User: The target is a HicB-like antitoxin domain-containing protein from Ligilactobacillus: MSDAAISFPVKITKPKDEDEPYVVYFPDFDEYLYAESFSDSFVQAQEFLKEHLLDDDLPEPSEVLPFAKEGQFTSFVTVPKALVD

The starting design is an antibody Fv: VH: QVQLVQSGAEVKKPGSSVKVSCKASGYTFTILGISWVRQAPGQGLEYLGYISFFNGKANYNDKFKGRVTITADKSTSTAYMELSSLRSEDTAVYYCARLARDEVTTTIDVWGQGTMVTVSS VL: DVVMTQSPLSLPVTLGQPASISCRSSQSLVNSDGDTLLYWFQQRPGQSPRRLIYKASNRDSGVPDRFSGSGSGTDFTLKISRVEAEDVGVYYCMQGIDSIFTFGQGTKLEIK

Here is the predicted structure of the unmutated complex.
């Protein structure tokens, strides 16, 4: 079984207040998730992708990062693609 | 997908308390917290308050004069709403709803099935 | 408290005709980032509410494009371009500017 990988862009927004979460946005899914830290943002993003790889309606990954303003960070998040079928 | 499943219907006497649960299923990091809304028979929607799963803080509608308590168990993704000193006018369907936010704004979107609470003497 | 006022409270409509529901807030719903924190919910008979519109004009996923929201500041409108049988129910506006959300009284849409 190959170790083929799939990548999706994300935008991570740093909270203004310390007791609020980091917000992780997946443009291709139009979904928001929450993390405790910048590094946790990547952990949660990977877990989100792993959970959705089996979905019938998995969106096509964008090849371009979304626009980021001050306080935001963008990156591609990569997970191993499981063979389904 | 996120689903909110609430505990079953309750019949209570005036002066007692009720505690309704709301368990979230799905990826828990898409759930910032849980809001509670009620609807008396044939009436509109009334917001009770919310709790954040992230910081454990609850916020309440002052109308209930401290009779409502909202708590959460983050490890089971479950929120609870307790209403004390029940009156007949507290007879309503109690809904939970997902508290969620984008980069800057917080709102509600996904609703539970509702829990009927009947208060009768 | 932010007061939300809907009109009409009862809206009988002929199938296939447009419907329009008004919502007014006692204060501006625009936050410091320029977002308008007004939301529309539909409650079909015997069901939980379902969100239709977020931030005044954005349709949620799966909401038919015959539904549209508009307005700014304190005056808002939900429109249904062609009413269908499944649109029967009660429609609520909600403000999200305050930490305690408040709803309009509801507008009951019925087929004539």
């Amino acid at each position: 079984m190959s170790d083929a990988a799939i990548s999706f862009p994300v935008k991570i927004t740093k909270p203004k207040d310390e007791d609020e979460p980091y917000v992780v946005y997946f443009p291709d899914f139009d979904e928001y998730l929450y993390a405790e830290s910048f590094s946790d943002s990547f952990v949660q993003a990977q877990e989100f992708l792993k959970e959705h790889l089996l979905d019938d309606d998995l969106p096509e990954p964008s090849e371009v990062l979304p626009f980021a303003k001050e306080g935001q960070f963008t990156s591609f998040v990569t997970v191993p693609k499981a063979l389904v079928d | 997908q996120v689903q909110l499943v609430q505990s079953g219907a309750e019949v209570k006497k005036p002066g007692s308390s009720v505690k309704v649960s709301c368990k979230a299923s799905g990826y828990t990091f898409t759930i910032l917290g849980i809001s509670w809304v009620r609807q008396a028979p044939g009436q509109g929607l009334e917001y009770l308050g919310y709790i954040s799963f992230f910081n454990g803080k609850a916020n309440y509608n002052d109308k209930f004069k401290g009779r409502v308590t909202i708590t959460a168990d983050k490890s089971t993704s479950t929120a609870y709403m307790e209403l004390s000193s029940l009156r007949s006018e507290d007879t309503a369907v109690y809904y939970c709803a997902r508290l969620a936010r984008d980069e800057v704004t917080t709102t509600i979107d996904v609703w539970g099935q509702g829990t009927m609470v009947t208060v009768s003497s | 408290d932010v007061v939300m006022t809907q009109s009409p409270l009862s809206l009988p409509v002929t199938l296939g005709q447009p419907a329009s529901i008004s919502c007014r807030s006692s204060q501006s719903l625009v936050n410091s980032d320029g977002d308008t924190l007004l939301y529309w919910f539909q409650q079909r008979p015997g069901q939980s509410p379902r969100r239709l519109i977020y931030k005044a004009s954005n349709r949620d996923s799966g909401v038919p494009d015959r539904f549209s929201g508009s307005g700014s500041g304190t005056d808002f409108t939900l429109k249904i371009s062609r009413v269908e049988a499944e649109d029967v129910g009660v429609y609520y506006c909600m403000q999200g500017i305050d930490s305690i959300f408040t709803f309009g009284q509801g507008t009951k849409l019925e087929i004539k």

How does it sit on the target?

Advisor: It leans on its heavy chain, with residues numbered sequentially along each chain. In CDR-H1, heavy Tyr27 and Phe29 reach the target's helical Glu51 and Gln44, respectively. Heavy Phe29 also meets target Leu33 and shares a backbone hydrogen bond with target Tyr34. Heavy Leu32 and Phe54 rest against target Pro21, while CDR-H3 lies along the target's strands. Heavy Lys57, Lys74 and Arg101 form salt bridges with target Asp19, Glu36 and Glu20. All structures and outcomes here are computed rather than measured, and real binding may differ.

User: True or false: heavy Glu103Met would boost predicted affinity.

Advisor: False; predicted affinity goes down. This CDR-H3 glutamate rests against target Thr13, whereas methionine meets target Lys11, Tyr25 and Tyr32. Touching more residues does not help, perhaps because a negative charge suits the area around that lysine.

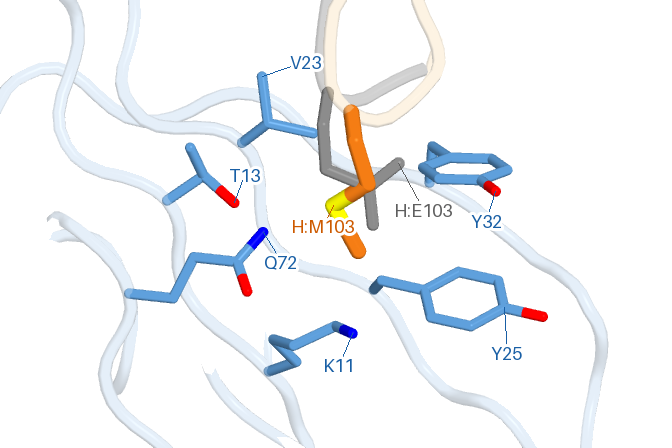
Heavy Glu103Met, with the old side chain gray, the new one orange, and target residues including Lys11, Thr13 and Tyr32 blue. Here and below, any dashes link polar atoms that lie close in one sampled model; the text counts only contacts that most of the models share.

User: Could heavy Arg101Glu cost the binder some of its modelled grip?

Advisor: Yes, the modelled grip loosens sharply. This CDR-H3 arginine pairs with target Glu20, lies against target Tyr34 and makes a backbone hydrogen bond with it. The variant has no reliable placement, plausibly because glutamate turns attraction into repulsion.

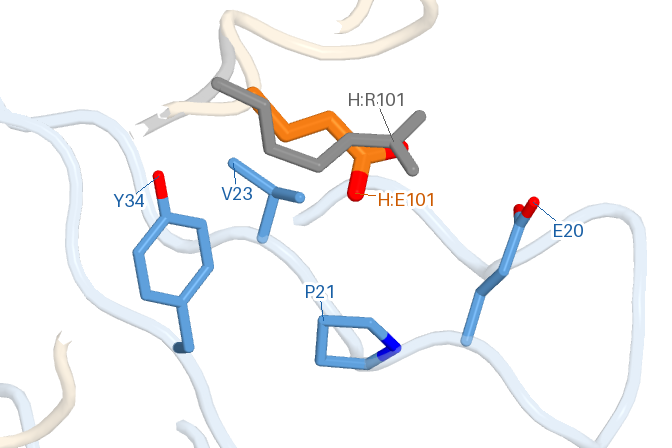
Heavy Arg101Glu beside target Glu20, Pro21, Val23 and Tyr34.

User: Would the heavy Phe54Gly variant be expected to bind weaker than the running best, or stronger?

Advisor: Much weaker, by prediction. The CDR-H2 ring covers Pro21 in a target loop. Glycine removes that cover and adds flexibility, either of which could explain why the complex becomes uncertain.

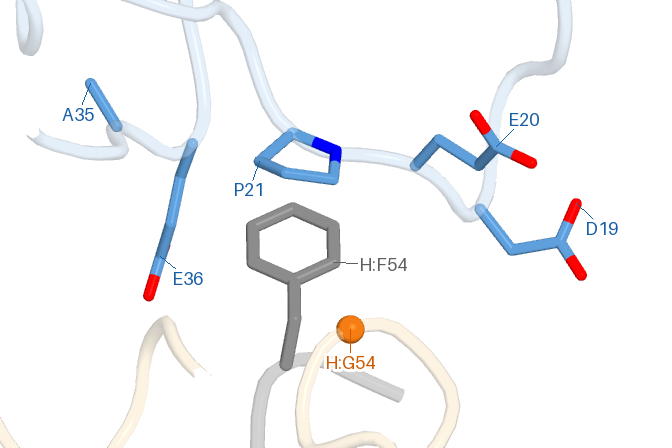
Heavy Phe54Gly laid onto the earlier design's pose, near target Pro21, Ala35 and Glu36.

User: Which direction does predicted binding move with heavy Phe54Leu?

Advisor: Upward in the prediction, making this the running best. Leucine keeps target Pro21 and adds Ala35 and Glu36, suggesting that a smaller, branched hydrophobic group fits better. Elsewhere, heavy Arg101 gains target Pro21, and light Asp33 forms a salt bridge with target Lys16. Heavy Phe29 gains target Glu51 but loses its backbone hydrogen bond.

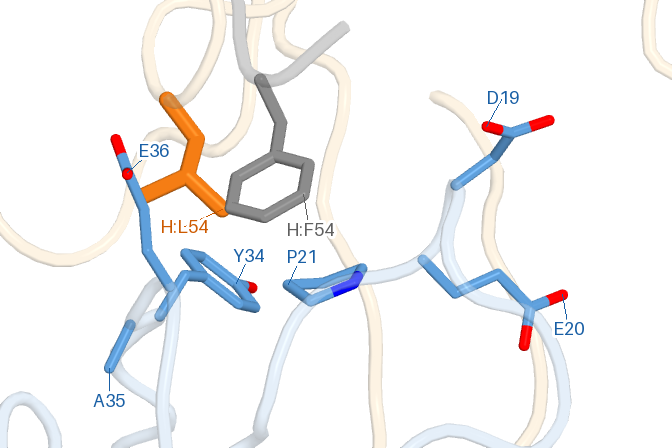
Heavy Phe54Leu beside target Pro21, Ala35 and Glu36.

User: Rate heavy Glu103Phe as positive, negative, or null for predicted affinity.

Advisor: Strongly negative, most likely. In the running best, the glutamate forms a salt bridge with target Lys11 and touches target Thr13 and Tyr32. Phenylalanine cannot supply that charge pairing, and no dependable pose emerges.

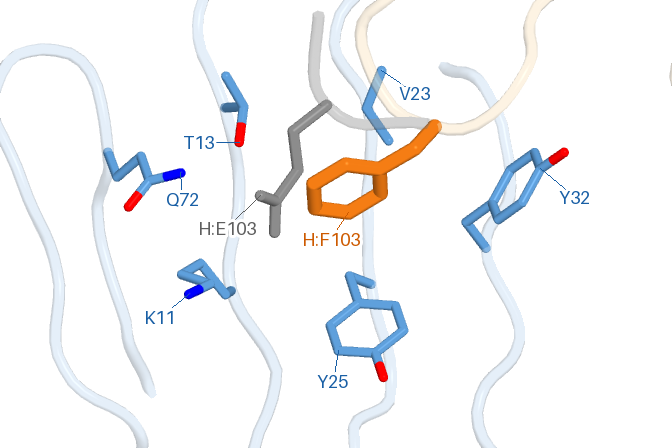
Heavy Glu103Phe among target Lys11, Thr13, Tyr25 and Tyr32.

User: Is predicted binding lost with heavy Leu32Thr?

Advisor: Yes, predicted binding declines steeply. This CDR-H1 leucine spans target Pro21 and Tyr34. With threonine the binder's position is unresolved, possibly because a shorter, polar side chain covers those rings poorly.

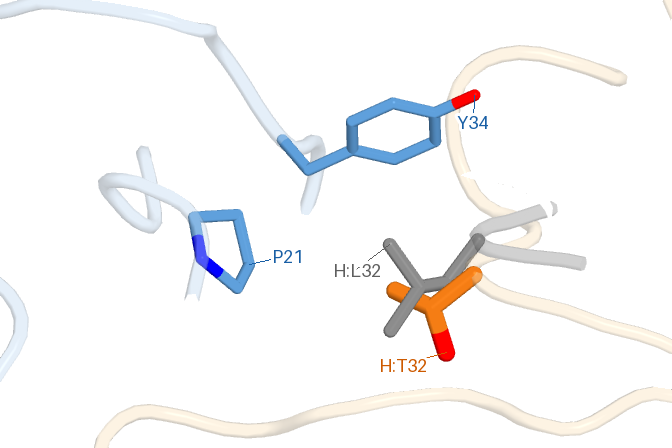
Heavy Leu32Thr beside target Pro21 and Tyr34.

User: True or false: heavy Glu103Trp would raise computed affinity.

Advisor: False; computed affinity falls a long way. The glutamate's contacts with target Lys11, Thr13 and Tyr32 give way to an uncertain complex. All three replacements remove the charge, and rigid bulk may explain why the aromatic ones fare especially badly.

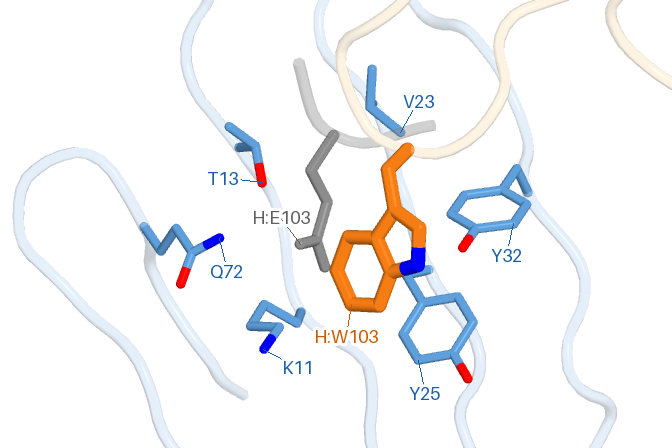
Heavy Glu103Trp among target Lys11, Thr13, Tyr25 and Tyr32.

User: Could heavy Val104Thr loosen the predicted grip?

Advisor: Yes, the predicted grip loosens. This CDR-H3 valine has no consistent partner, and the similarly sized but polar threonine only grazes target Lys69. Heavy Leu54 and Asn55 gain contacts with target Glu20 and Asp19, but heavy Tyr27 loses target His52, and heavy Phe29 loses target Glu47 and Glu51. The cost may therefore arise indirectly, at the helix.

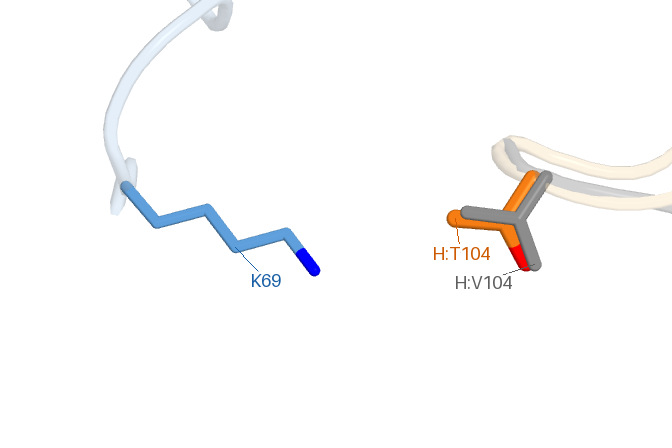
Heavy Val104Thr near target Lys69.

User: Would the heavy Phe29Asn variant be modelled as weaker than the running best, or stronger?

Advisor: Probably neither; predicted binding is roughly equal, and the edit is not kept. The CDR-H1 phenylalanine lies against target Glu47 and Glu51, while asparagine just brushes target Tyr32, Leu33, Tyr34, Gln44 and Phe48. That a small polar residue does as well suggests the ring adds little.

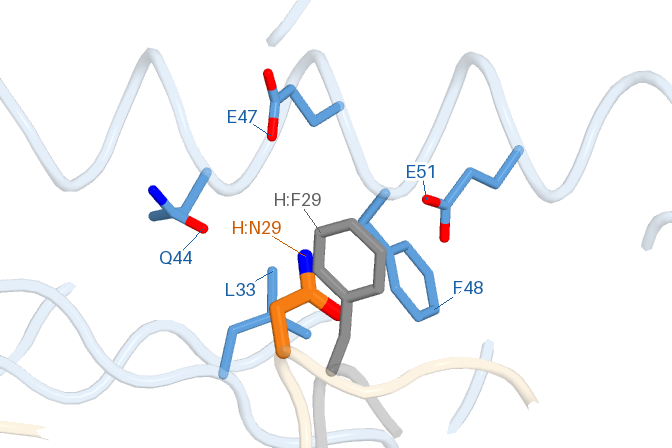
Heavy Phe29Asn near target Gln44, Glu47, Phe48 and Glu51.

User: Which way does computed binding move with heavy Phe29Leu?

Advisor: Sharply upward in the prediction, so it joins heavy Phe54Leu in the running best. Leucine keeps target Glu47 and trades Glu51 for Phe48, which heavy Tyr27 now reaches too. A compact hydrophobic residue may let both settle against that aromatic patch on the helix. This apparently outweighs heavy Leu32 losing target Pro21 and heavy Glu103 losing its salt bridge.

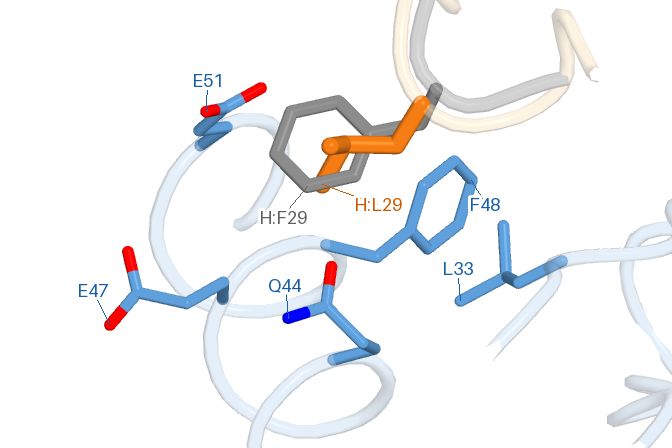
Heavy Phe29Leu near target Glu47, Phe48 and Glu51.

User: Rate the reversal heavy Leu54Phe as positive, negative, or null for expected affinity.

Advisor: Negative, most likely. The ring keeps target Pro21 and Glu36 but exchanges Ala35 for Glu20. Heavy Tyr27 gains a hydrogen bond to target Asp55 while leaving target Glu31 and Phe48. Leucine again seems the better shape.

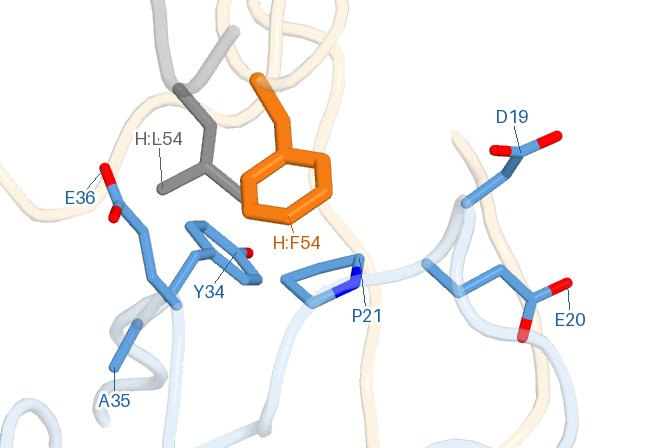
Heavy Leu54Phe beside target Glu20, Pro21, Ala35 and Glu36.

User: Is modelled binding lost with heavy Gly26Met?

Advisor: Yes, modelled binding declines. This CDR-H1 glycine skims target His52, and methionine merely skims target Glu51. Heavy Tyr27 gains a backbone hydrogen bond with that glutamate but loses target Glu31 and Phe48, and heavy Thr30 also loses target Glu31. Glycine may allow a loop shape that positions its neighbours.

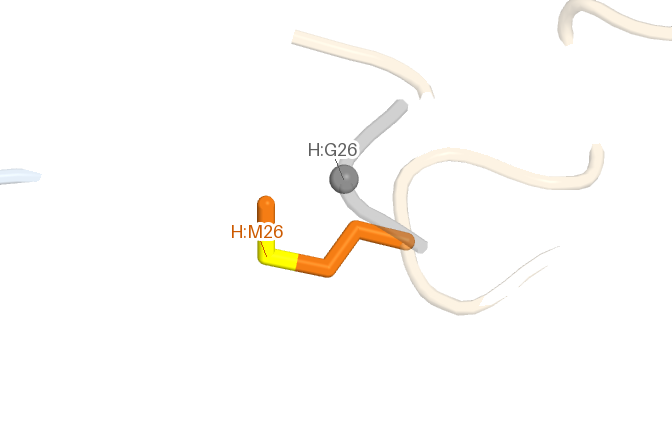
Heavy Gly26Met, with no target residue close enough to be drawn.

User: True or false: heavy Ile31Leu would improve predicted affinity.

Advisor: False; predicted affinity drops greatly. Both residues make only glancing contact with target Tyr34, but heavy Tyr27 again leaves target Glu31 and Phe48 for a hydrogen bond to target Asp55. Different branching may shift CDR-H1, though the contacts do not explain so large a drop.

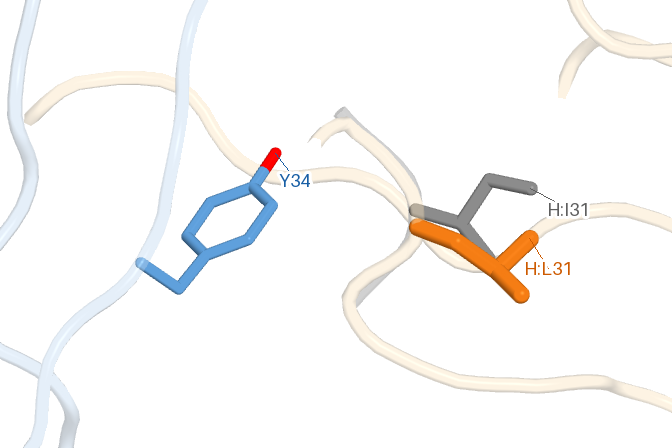
Heavy Ile31Leu beside target Tyr34.

User: Could heavy Val104Thr cost the current running best some predicted grip?

Advisor: No, the predicted grip stays about as before, and valine is retained. Neither residue contacts the target consistently. The same edit hurts when heavy position 29 is phenylalanine, so its effect seems to depend on the surrounding design.

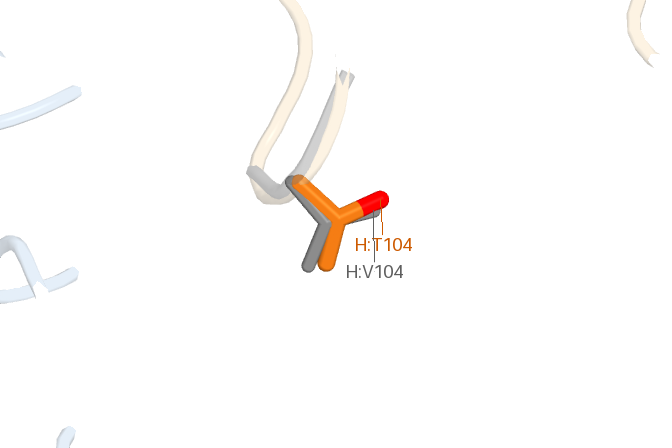
Heavy Val104Thr, with no target residue near enough to show.

User: Would the heavy Arg98Leu variant be predicted to bind weaker, or stronger?

Advisor: Far weaker, by prediction. This arginine at the base of CDR-H3 only brushes target Glu31, yet with leucine the binder cannot be placed reliably. So faint a contact hardly explains that; arginine may support the loop or complement the acidic surface.

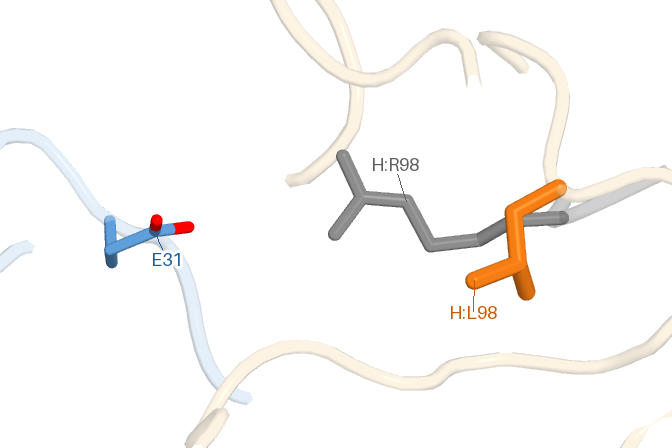
Heavy Arg98Leu laid onto the earlier design's pose, near target Glu31.

User: Which direction does expected binding move with heavy Asp102Ile?

Advisor: Downward in the prediction. Both CDR-H3 residues rest against target Tyr32. Neighbouring heavy Glu103 loses that tyrosine while gaining salt bridges with target Lys11 and Lys69 and a hydrogen bond to target Gln72. Those polar links apparently cannot repay the lost packing or the aspartate's charge.

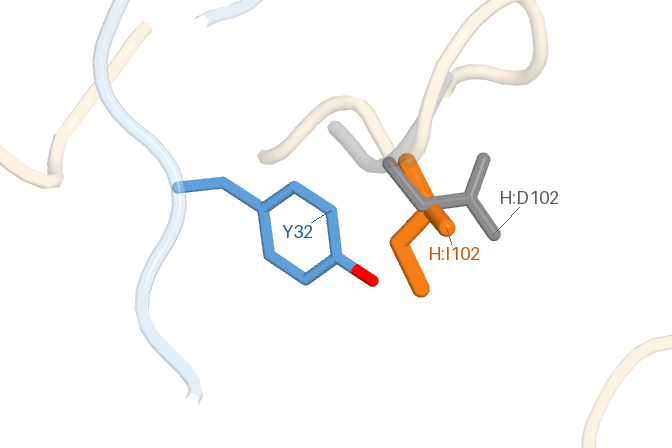
Heavy Asp102Ile beside target Tyr32.

User: Which design is best overall?

Advisor: Heavy Phe29Leu+Phe54Leu, predicted to bind far better than the start, with a confidently modelled interface: VH: QVQLVQSGAEVKKPGSSVKVSCKASGYTLTILGISWVRQAPGQGLEYLGYISFLNGKANYNDKFKGRVTITADKSTSTAYMELSSLRSEDTAVYYCARLARDEVTTTIDVWGQGTMVTVSS VL: DVVMTQSPLSLPVTLGQPASISCRSSQSLVNSDGDTLLYWFQQRPGQSPRRLIYKASNRDSGVPDRFSGSGSGTDFTLKISRVEAEDVGVYYCMQGIDSIFTFGQGTKLEIK

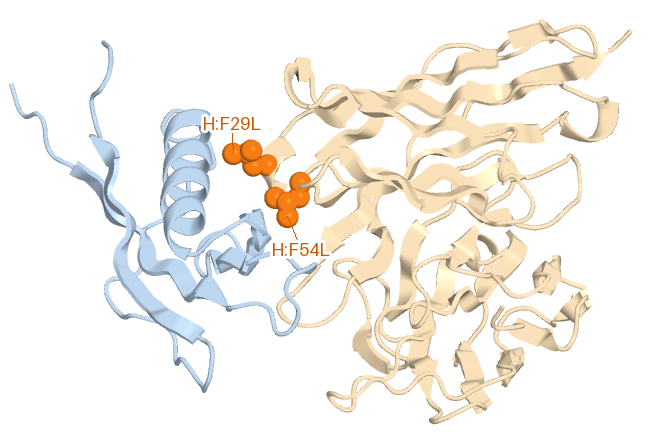
The final complex, with the target pale blue, the binder pale orange, and the side chains from heavy Phe29Leu+Phe54Leu as orange spheres.

User: What does this target want from a binder?

Advisor: The predictions favor leucine over phenylalanine at two sites: heavy 29, against target Glu47 and Phe48, and heavy 54, against target Pro21, Ala35 and Glu36. They also favor hydrophobic heavy Leu32 on target Tyr34, and aromatic heavy Tyr27 lying across target Phe29, Glu31, Phe48 and His52.

Around that packing, they favor charged residues: heavy Arg101 at target Glu20 and Tyr34, and acidic heavy Asp102 and Glu103 by target Tyr32. Light Asp33 pairs with target Lys16, though no variant tests it.

They argue against reversing the charge at heavy 101, making heavy 102 or 103 hydrophobic, or stripping hydrophobic cover from heavy 32 or 54. They also favor keeping heavy Gly26, Ile31 and Arg98, since a residue that scarcely meets the target can still be costly to change.